Scientist: The starting design is a nanobody against an AlpA family transcriptional regulator from Bradyrhizobium.

Target: MATRPEITGRKTQSTVTLMAYSIEQFCQAHGISIDLYFKMQRQGLGPATMKVGSRTLISVEAAAAWRRERESDAKNFTAAE

Nanobody: QLQLVESGGGLVQAGGSLRLSCTASGSTDLMGWFRQGPGKEREFVAYIWWDDGSTYYADSVKGRFTISRDNAKNTLYLQMNSLKSEDTAVYYCAAFVVVSSRQKIVWGKGTRVTVSS

Structure prediction before any mutation:
Amino acid sequence: MATRPEITGRKTQSTVTLMAYSIEQFCQAHGISIDLYFKMQRQGLGPATMKVGSRTLISVEAAAAWRRERESDAKNFTAAE
Amino acid sequence: QLQLVESGGGLVQAGGSLRLSCTASGSTDLMGWFRQGPGKEREFVAYIWWDDGSTYYADSVKGRFTISRDNAKNTLYLQMNSLKSEDTAVYYCAAFVVVSSRQKIVWGKGTRVTVSS
């Protein structure tokens, strides 16, 4: 939730809404472990990722698409490696 | 392309320490360790970002294991202290790459760690 300064003195309070997650942030936001994240990536069931410099990020749009896939793809959850 | 060679596995008594090494043949952005214990699936242990050295650990190893890197030698380390029998596993060095919007893992051959009681 972002807030803005509103008085004559300079006071800034802001919370930036993320447009992309780090791996850790994605996991925290979705209630899954890092272990499960990598397990899903190995199985082709994880979110799409993007490389930004040396970092791996997951856009909010990719996370949303992943959530829709998980919601509709219960039949494809099998213990496959 | 990228090749990973682990070393340092062996037999160690519970409560003991062991240091694993992994040498990479080329540059990478994110490297880490996984392990596979008897009858278990391969599980995440720790990773480190090569650019700034920031780390993340699985809860089961926090405070006991330390992941580190040596940029000059292109080498990843895992210092394992206060070892427990449940740490017995084959440990795999991993490098993480992004290919076509997918995160893929390049694996090492694995090095066996056995913790005796």
């Amino acid at each position: 939730m972002a807030t803005r300064p509103e008085i004559t003195g300079r006071k800034t309070q802001s919370t930036v809404t993320l447009m992309a997650y780090s791996i850790e942030q994605f996991c925290q936001a979705h209630g899954i472990s890092i272990d499960l994240y990598f397990k899903m990536q190995r199985q082709g069931l994880g979110p799409a990722t993007m490389k930004v410099g040396s970092r791996t990020l997951i856009s909010v749009e990719a996370a949303a698409a992943w959530r829709r896939e998980r919601e509709s793809d219960a039949k494809n959850f099998t213990a496959a490696e | 392309q990228l090749q990973l060679v682990e070393s340092g596995g062996g037999l160690v008594q519970a409560g003991g320490s062991l240091r694993l090494s992994c040498t990479a043949s080329g540059s990478t952005d994110l490297m880490g360790w996984f392990r596979q214990g008897p009858g278990k699936e391969r599980e995440f242990v720790a990773y480190i970002w090569w650019d700034d050295g920031s780390t993340y650990y699985a809860d089961s190893v926090k405070g006991r294991f330390t992941i580190s890197r040596d940029n000059a030698k292109n080498t990843l380390y895992l210092q394992m202290n206060s070892l427990k029998s449940e740490d017995t596993a084959v440990y795999y060095c991993a490098a993480f790459v992004v290919v076509s919007s997918r995160q893929k893992i390049v694996w090492g051959k694995g090095t066996r760690v056995t913790v005796s009681s």

How does it sit?

Colleague: All the structures and binding effects we discuss are computed predictions, not measurements. Numbering is sequential, with no antibody scheme.

The nanobody's F34, F44, Y47 and F96 gather around F38 on a target helix, and its E41 pairs with target K39. Binder D29, D51 and D52 form salt bridges with target K51 and R55, both on strands. In the binder's long CDR3 loop, S101 and Q103 supply hydrogen bonds, while I105 and nearby W107 rest against target R42.

Scientist: The first round is Y47R+F96L+S101H+R102N. Binder Y47 hydrogen-bonds to target E24 and, like F96, touches target F38. S101 bonds to target T49, which R102 only grazes. What happens?

Colleague: It scores far below the start, with no reliable bound arrangement. Removing two rings from around target F38 may be responsible, but the four replacements cannot be separated.

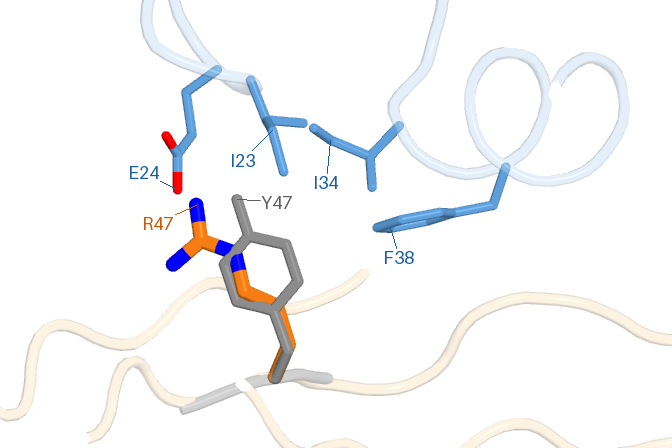
Y47R laid onto the earlier pose, with the old side chain gray, the new one orange, and target I23, E24, I34 and F38 blue. Throughout, dashed lines are the polar contacts of just the one model drawn; the text goes by what most predictions agree on, which may be fewer bonds.

Scientist: What about Q103Y? That glutamine hydrogen-bonds to target Y37 and T56.

Colleague: It is predicted to impair binding severely, and no convincing complex forms. A bulky, rigid tyrosine probably cannot reproduce the bonds the slender amide makes.

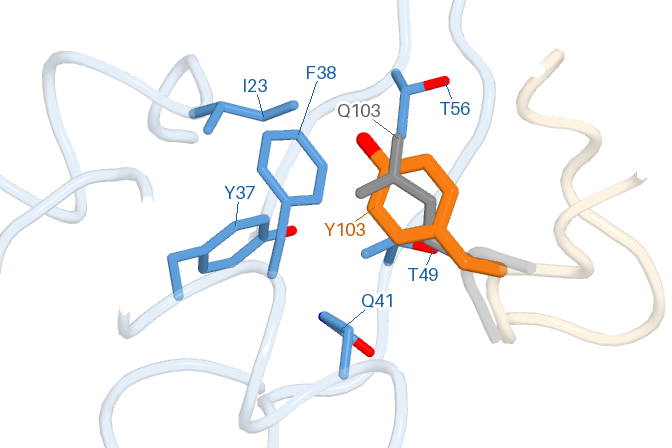
Q103Y among target Y37, F38, Q41 and T56.

Scientist: And K104Y, at a CDR3 position with no lasting target contact?

Colleague: That scores below the start, which remains the incumbent, our best design so far. Tyrosine finds no steady partner either, so contacts don't explain the drop.

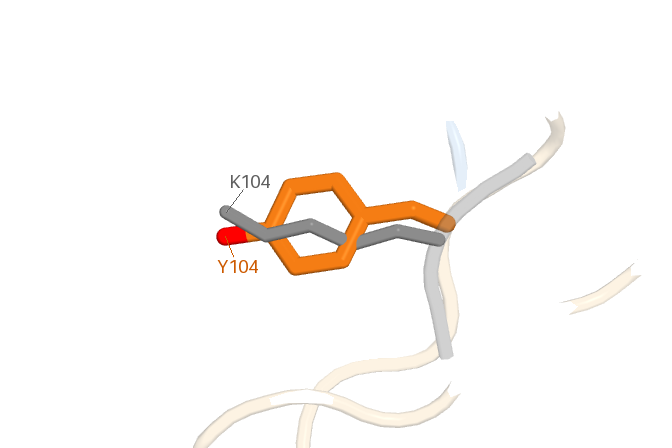
K104Y, with no target residue close enough to draw.

Scientist: Binder W49 lies against target R55 and T56. What does W49Y do?

Colleague: It scores about level, so the incumbent stays. Tyrosine keeps target R55 but loses T56, while binder D51 gains packing on target S54 and Q103 a backbone hydrogen bond with target T49. These shifts may cancel out.

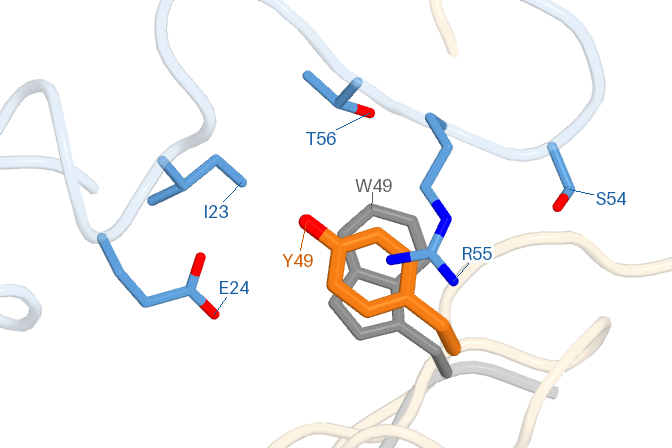
W49Y beside target S54, R55 and T56.

Scientist: Y47F keeps the ring that meets target F38 and removes the hydroxyl available to target E24. How does it fare?

Colleague: Far below the incumbent, without a dependable placement. That suggests the hydrogen bond to E24 matters in this design.

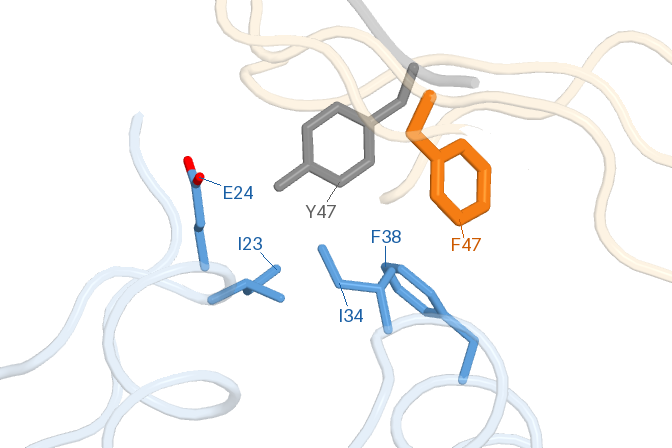
Y47F near target E24, I34 and F38.

Scientist: And Y47W, replacing the same tyrosine between target E24 and F38?

Colleague: Binding is predicted to be greatly impaired, and the docking is uncertain. Tryptophan can donate a hydrogen bond, but its size and geometry probably don't fit.

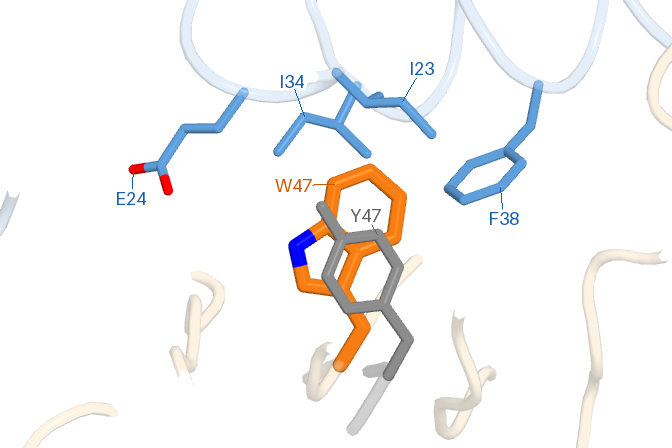
Y47W with target I23, E24, I34 and F38.

Scientist: Next is Y47R+Y56W+F96N+V98A. Binder Y47 and F96 meet target F38, Y56 touches target E24 and I34, and V98 touches target K51 and T56.

Colleague: The combination scores far below the incumbent and has no trustworthy pose. It plausibly strips away too much nonpolar surface, though no single replacement can be blamed.

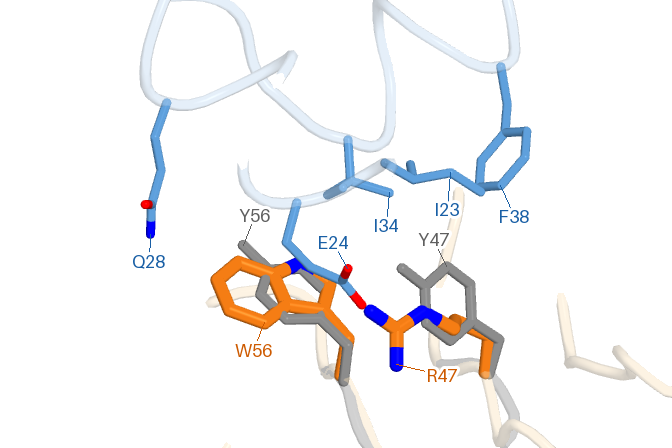
Y47R+Y56W laid onto the earlier pose, near target E24, I34 and F38.

Scientist: What of L30E+W49Y+F96W+K104Y? Binder L30 just brushes target I23, W49 lies on target R55 and T56, F96 meets target F38, and K104 has no steady partner.

Colleague: This is predicted to improve binding, and all four replacements enter the new incumbent. E30 lies against target R55 and T56 and hydrogen-bonds to both the backbone and side chain of T56. W96 spans target I23 and F38, Y49 keeps target R55, and Y104 stays free. Binder Y47 also gains target I34, and V98 gains target T49 and M50.

An acid beside a basic strand and a broader ring on a hydrophobic patch both make sense. Since W49Y alone is neutral and K104Y alone unfavorable, I suspect L30E, F96W or cooperation among the four.

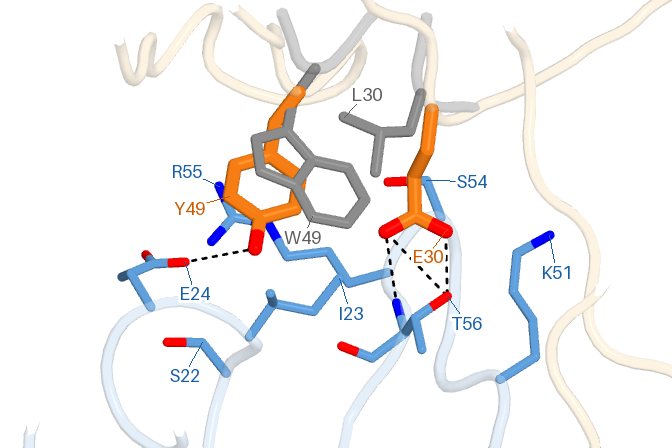
W49Y+L30E near target I23, S54, R55 and T56.

Scientist: Binder V98 now nestles against target T49, M50, K51 and T56. What happens with V98T?

Colleague: It falls far below the new incumbent, with no credible bound structure. Threonine has nearly valine's shape, so the likely cost is burying a hydroxyl where a methyl group sat.

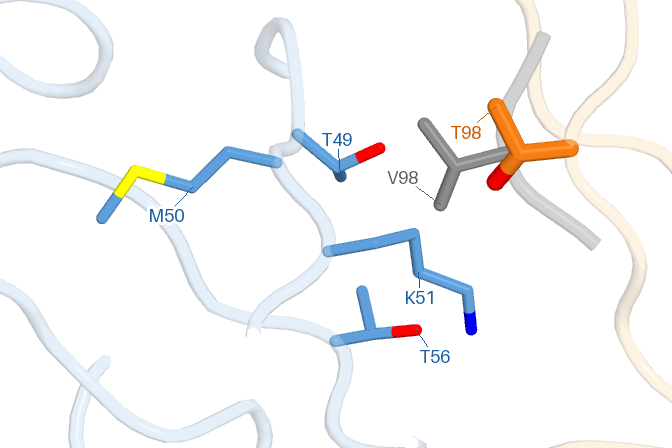
V98T amid target T49, M50, K51 and T56.

Scientist: This round tries Y47F on the current incumbent, where the tyrosine rests on target I34 and F38.

Colleague: Here it scores above the incumbent and is carried forward. F47 touches target I34 alone. The tyrosine in this background already lacks its bond to target E24, so its hydroxyl may have become a burden on a nonpolar patch. That would explain why one replacement gives opposite results in two designs.

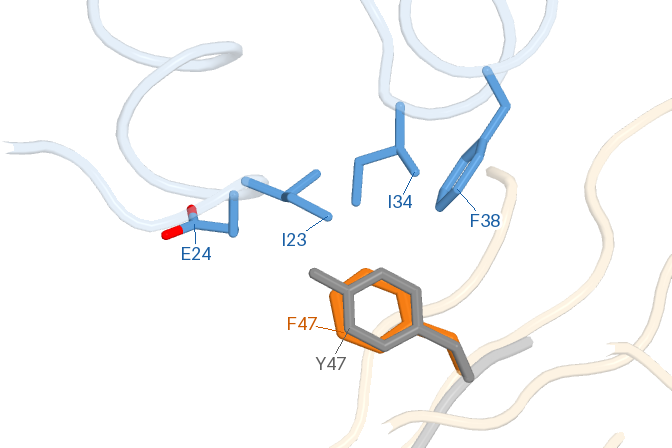
Y47F beside target I23, E24, I34 and F38.

Scientist: Binder Y49 leans on target R55. How about Y49K?

Colleague: A large impairment of binding is predicted, with no settled pose. Lysine removes a ring that can lie against arginine and brings a like charge near it, both probably unfavorable.

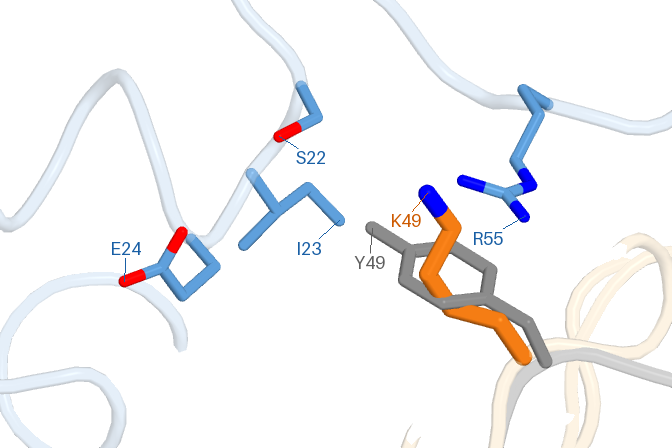
Y49K laid onto the earlier pose, near target E24 and R55.

Scientist: And Y49W, restoring the original residue at that contact with target R55?

Colleague: It scores far below the incumbent, and the complex is no longer well defined. The two rings are about equivalent in the starting design, so tryptophan isn't inherently unsuitable. Perhaps binder E30, F47 and W96 now leave it less room.

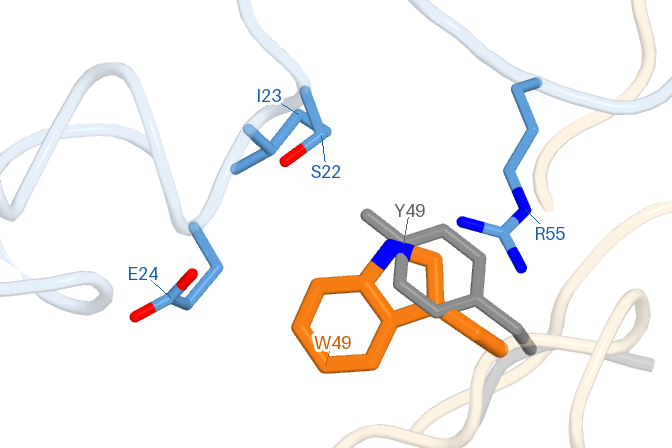
Y49W laid onto the earlier pose, with target S22, I23, E24 and R55.

Scientist: E30L is also a reversion. The glutamate touches target R55 and hydrogen-bonds to target T56.

Colleague: That is predicted to impair binding sharply, leaving no reliable placement. Leucine has neither the charge nor the hydrogen-bonding groups, which supports E30 as an anchor of this incumbent.

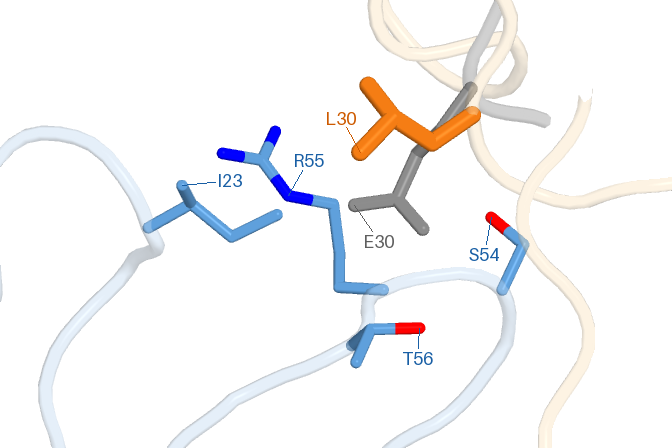
E30L near target I23, S54, R55 and T56.

Scientist: What does F47I do, given that the ring sits on target I34?

Colleague: It lands far below the incumbent. Isoleucine touches target F38 instead, while binder F44 loses that same residue and D51 loses its hydrogen bond to target S54. The branched side chain seems to shift the wider interface, so hydrophobicity alone is apparently insufficient.

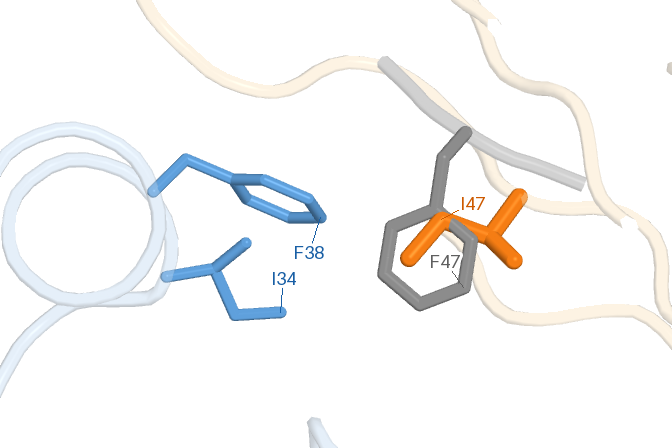
F47I with target I34 and F38.

Scientist: Binder R102 only skims target T49. What about R102L?

Colleague: Predicted binding is badly impaired, and no clear pose emerges. So faint a contact doesn't explain that. The arginine might support the loop's shape or suit its exposure to water.

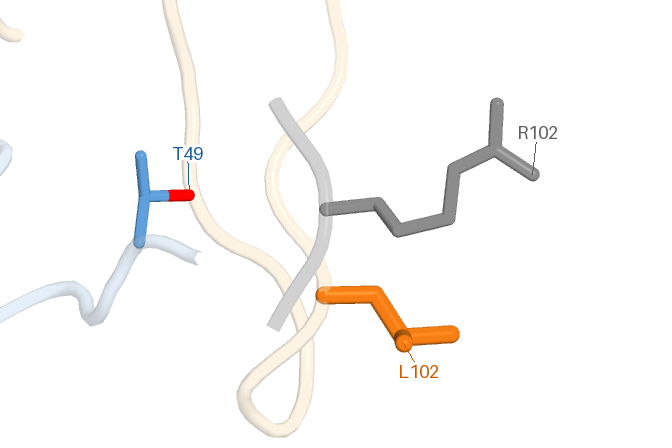
R102L laid onto the earlier pose, beside target T49.

Scientist: Now E30D+Y56I+V98D+I105D. Binder E30 holds target R55 and T56, Y56 touches target E24, V98 covers target T49 through K51 and T56, and I105 meets target F38 and R42.

Colleague: Together they score far below the incumbent. D30 keeps the hydrogen bonds to target T56 but loses the packing, and I56 touches target E24 and I34. D98 retains only target K51, and D105 hardly reaches target R42. Elsewhere, binder F47 moves from target I34 to I23 and F38, and W96 loses target I23. Acids probably substitute poorly for nonpolar packing, even near basic residues, though the individual effects are unresolved.

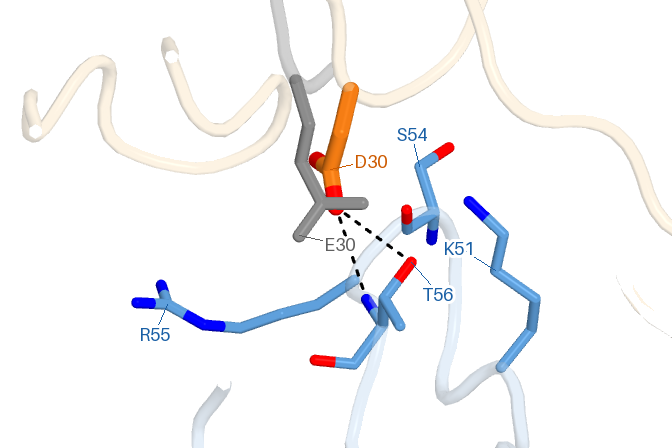
E30D beside target K51, S54, R55 and T56.

Scientist: And T55S? That binder threonine makes no consistent contact with the target.

Colleague: It scores above the incumbent and takes its place. Serine makes no steady contact either, so the interface offers no direct explanation. An effect on the neighboring loop carrying binder D51 and D52 is only a guess.

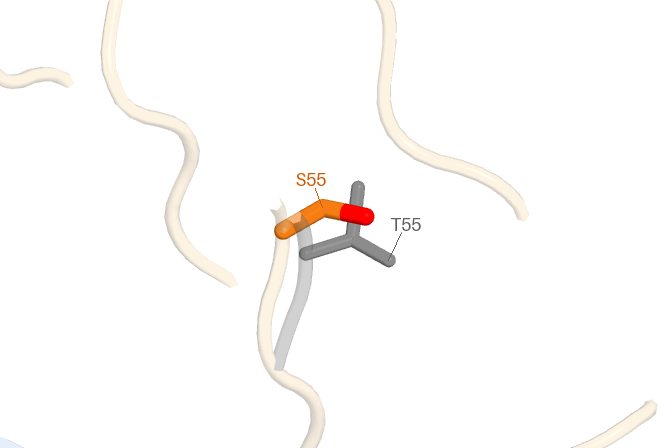
T55S, with no target residue near enough to show.

Scientist: What about D29N+F47Y+Y49A+S101T? Binder D29 pairs with target K51, F47 touches target I34, Y49 lies on target R55, and S101 bonds backbone to backbone with target T49.

Colleague: The set is predicted to impair binding heavily, so the incumbent stands. There is no dependable structure to inspect. Losing both a charge and a ring along the basic strands could matter, but none of the four is isolated here.

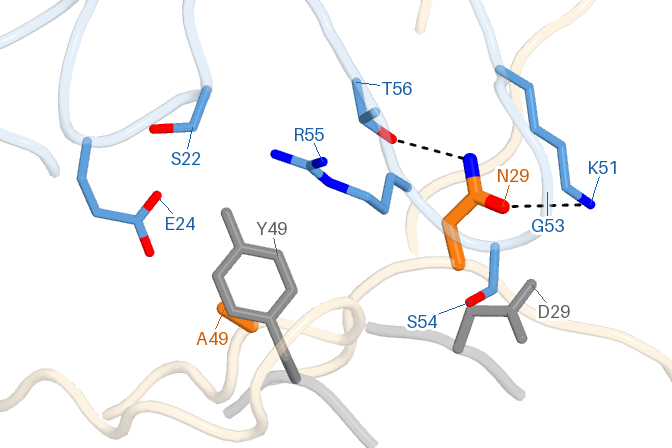
D29N+Y49A near target K51, S54, R55 and T56.

Scientist: Which design is best overall?

Colleague: The one carrying L30E+Y47F+W49Y+T55S+F96W+K104Y. It scores far above the start, and its interface is predicted with confidence.

Its sequence: QLQLVESGGGLVQAGGSLRLSCTASGSTDEMGWFRQGPGKEREFVAFIYWDDGSSYYADSVKGRFTISRDNAKNTLYLQMNSLKSEDTAVYYCAAWVVVSSRQYIVWGKGTRVTVSS

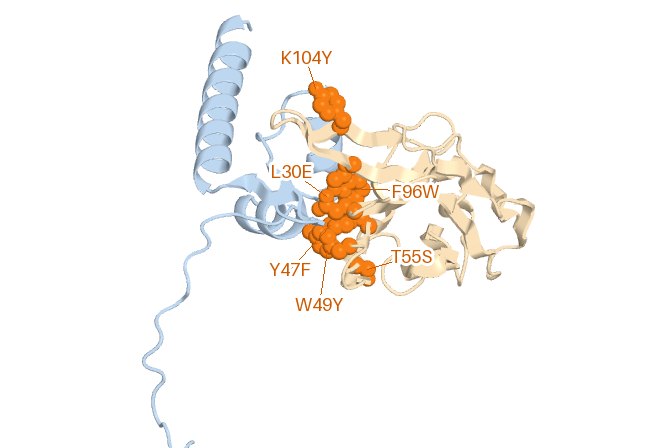
The whole final complex, with the target pale blue, the binder pale orange and side chains that differ from the start as orange spheres.

Scientist: So what does this target want from a binder?

Colleague: The predictions favor aromatic cover for target I23, I34 and F38, supplied by binder F34, F44, F47 and W96. At position 47, tyrosine is preferred while it bonds to target E24, and phenylalanine in the later design that lacks this bond.

Along the target's K51 to T56 stretch, they favor acids at binder positions 29, 30, 51 and 52, with E30 hydrogen-bonding to target T56. Binder position 49 suits a ring against target R55, specifically tyrosine in the final setting, and position 98 suits nonpolar valine. The best design also keeps S101 for backbone pairing with target T49, Q103 for its bond to target Y37, and I105 against target F38 and R42.

They argue against a polar residue at binder position 98, lysine at 49, tyrosine at 103, and tryptophan or isoleucine at 47. They also favor R102 and S55 despite little or no contact. Above all, a preference found in one design needs rechecking once its neighbors change.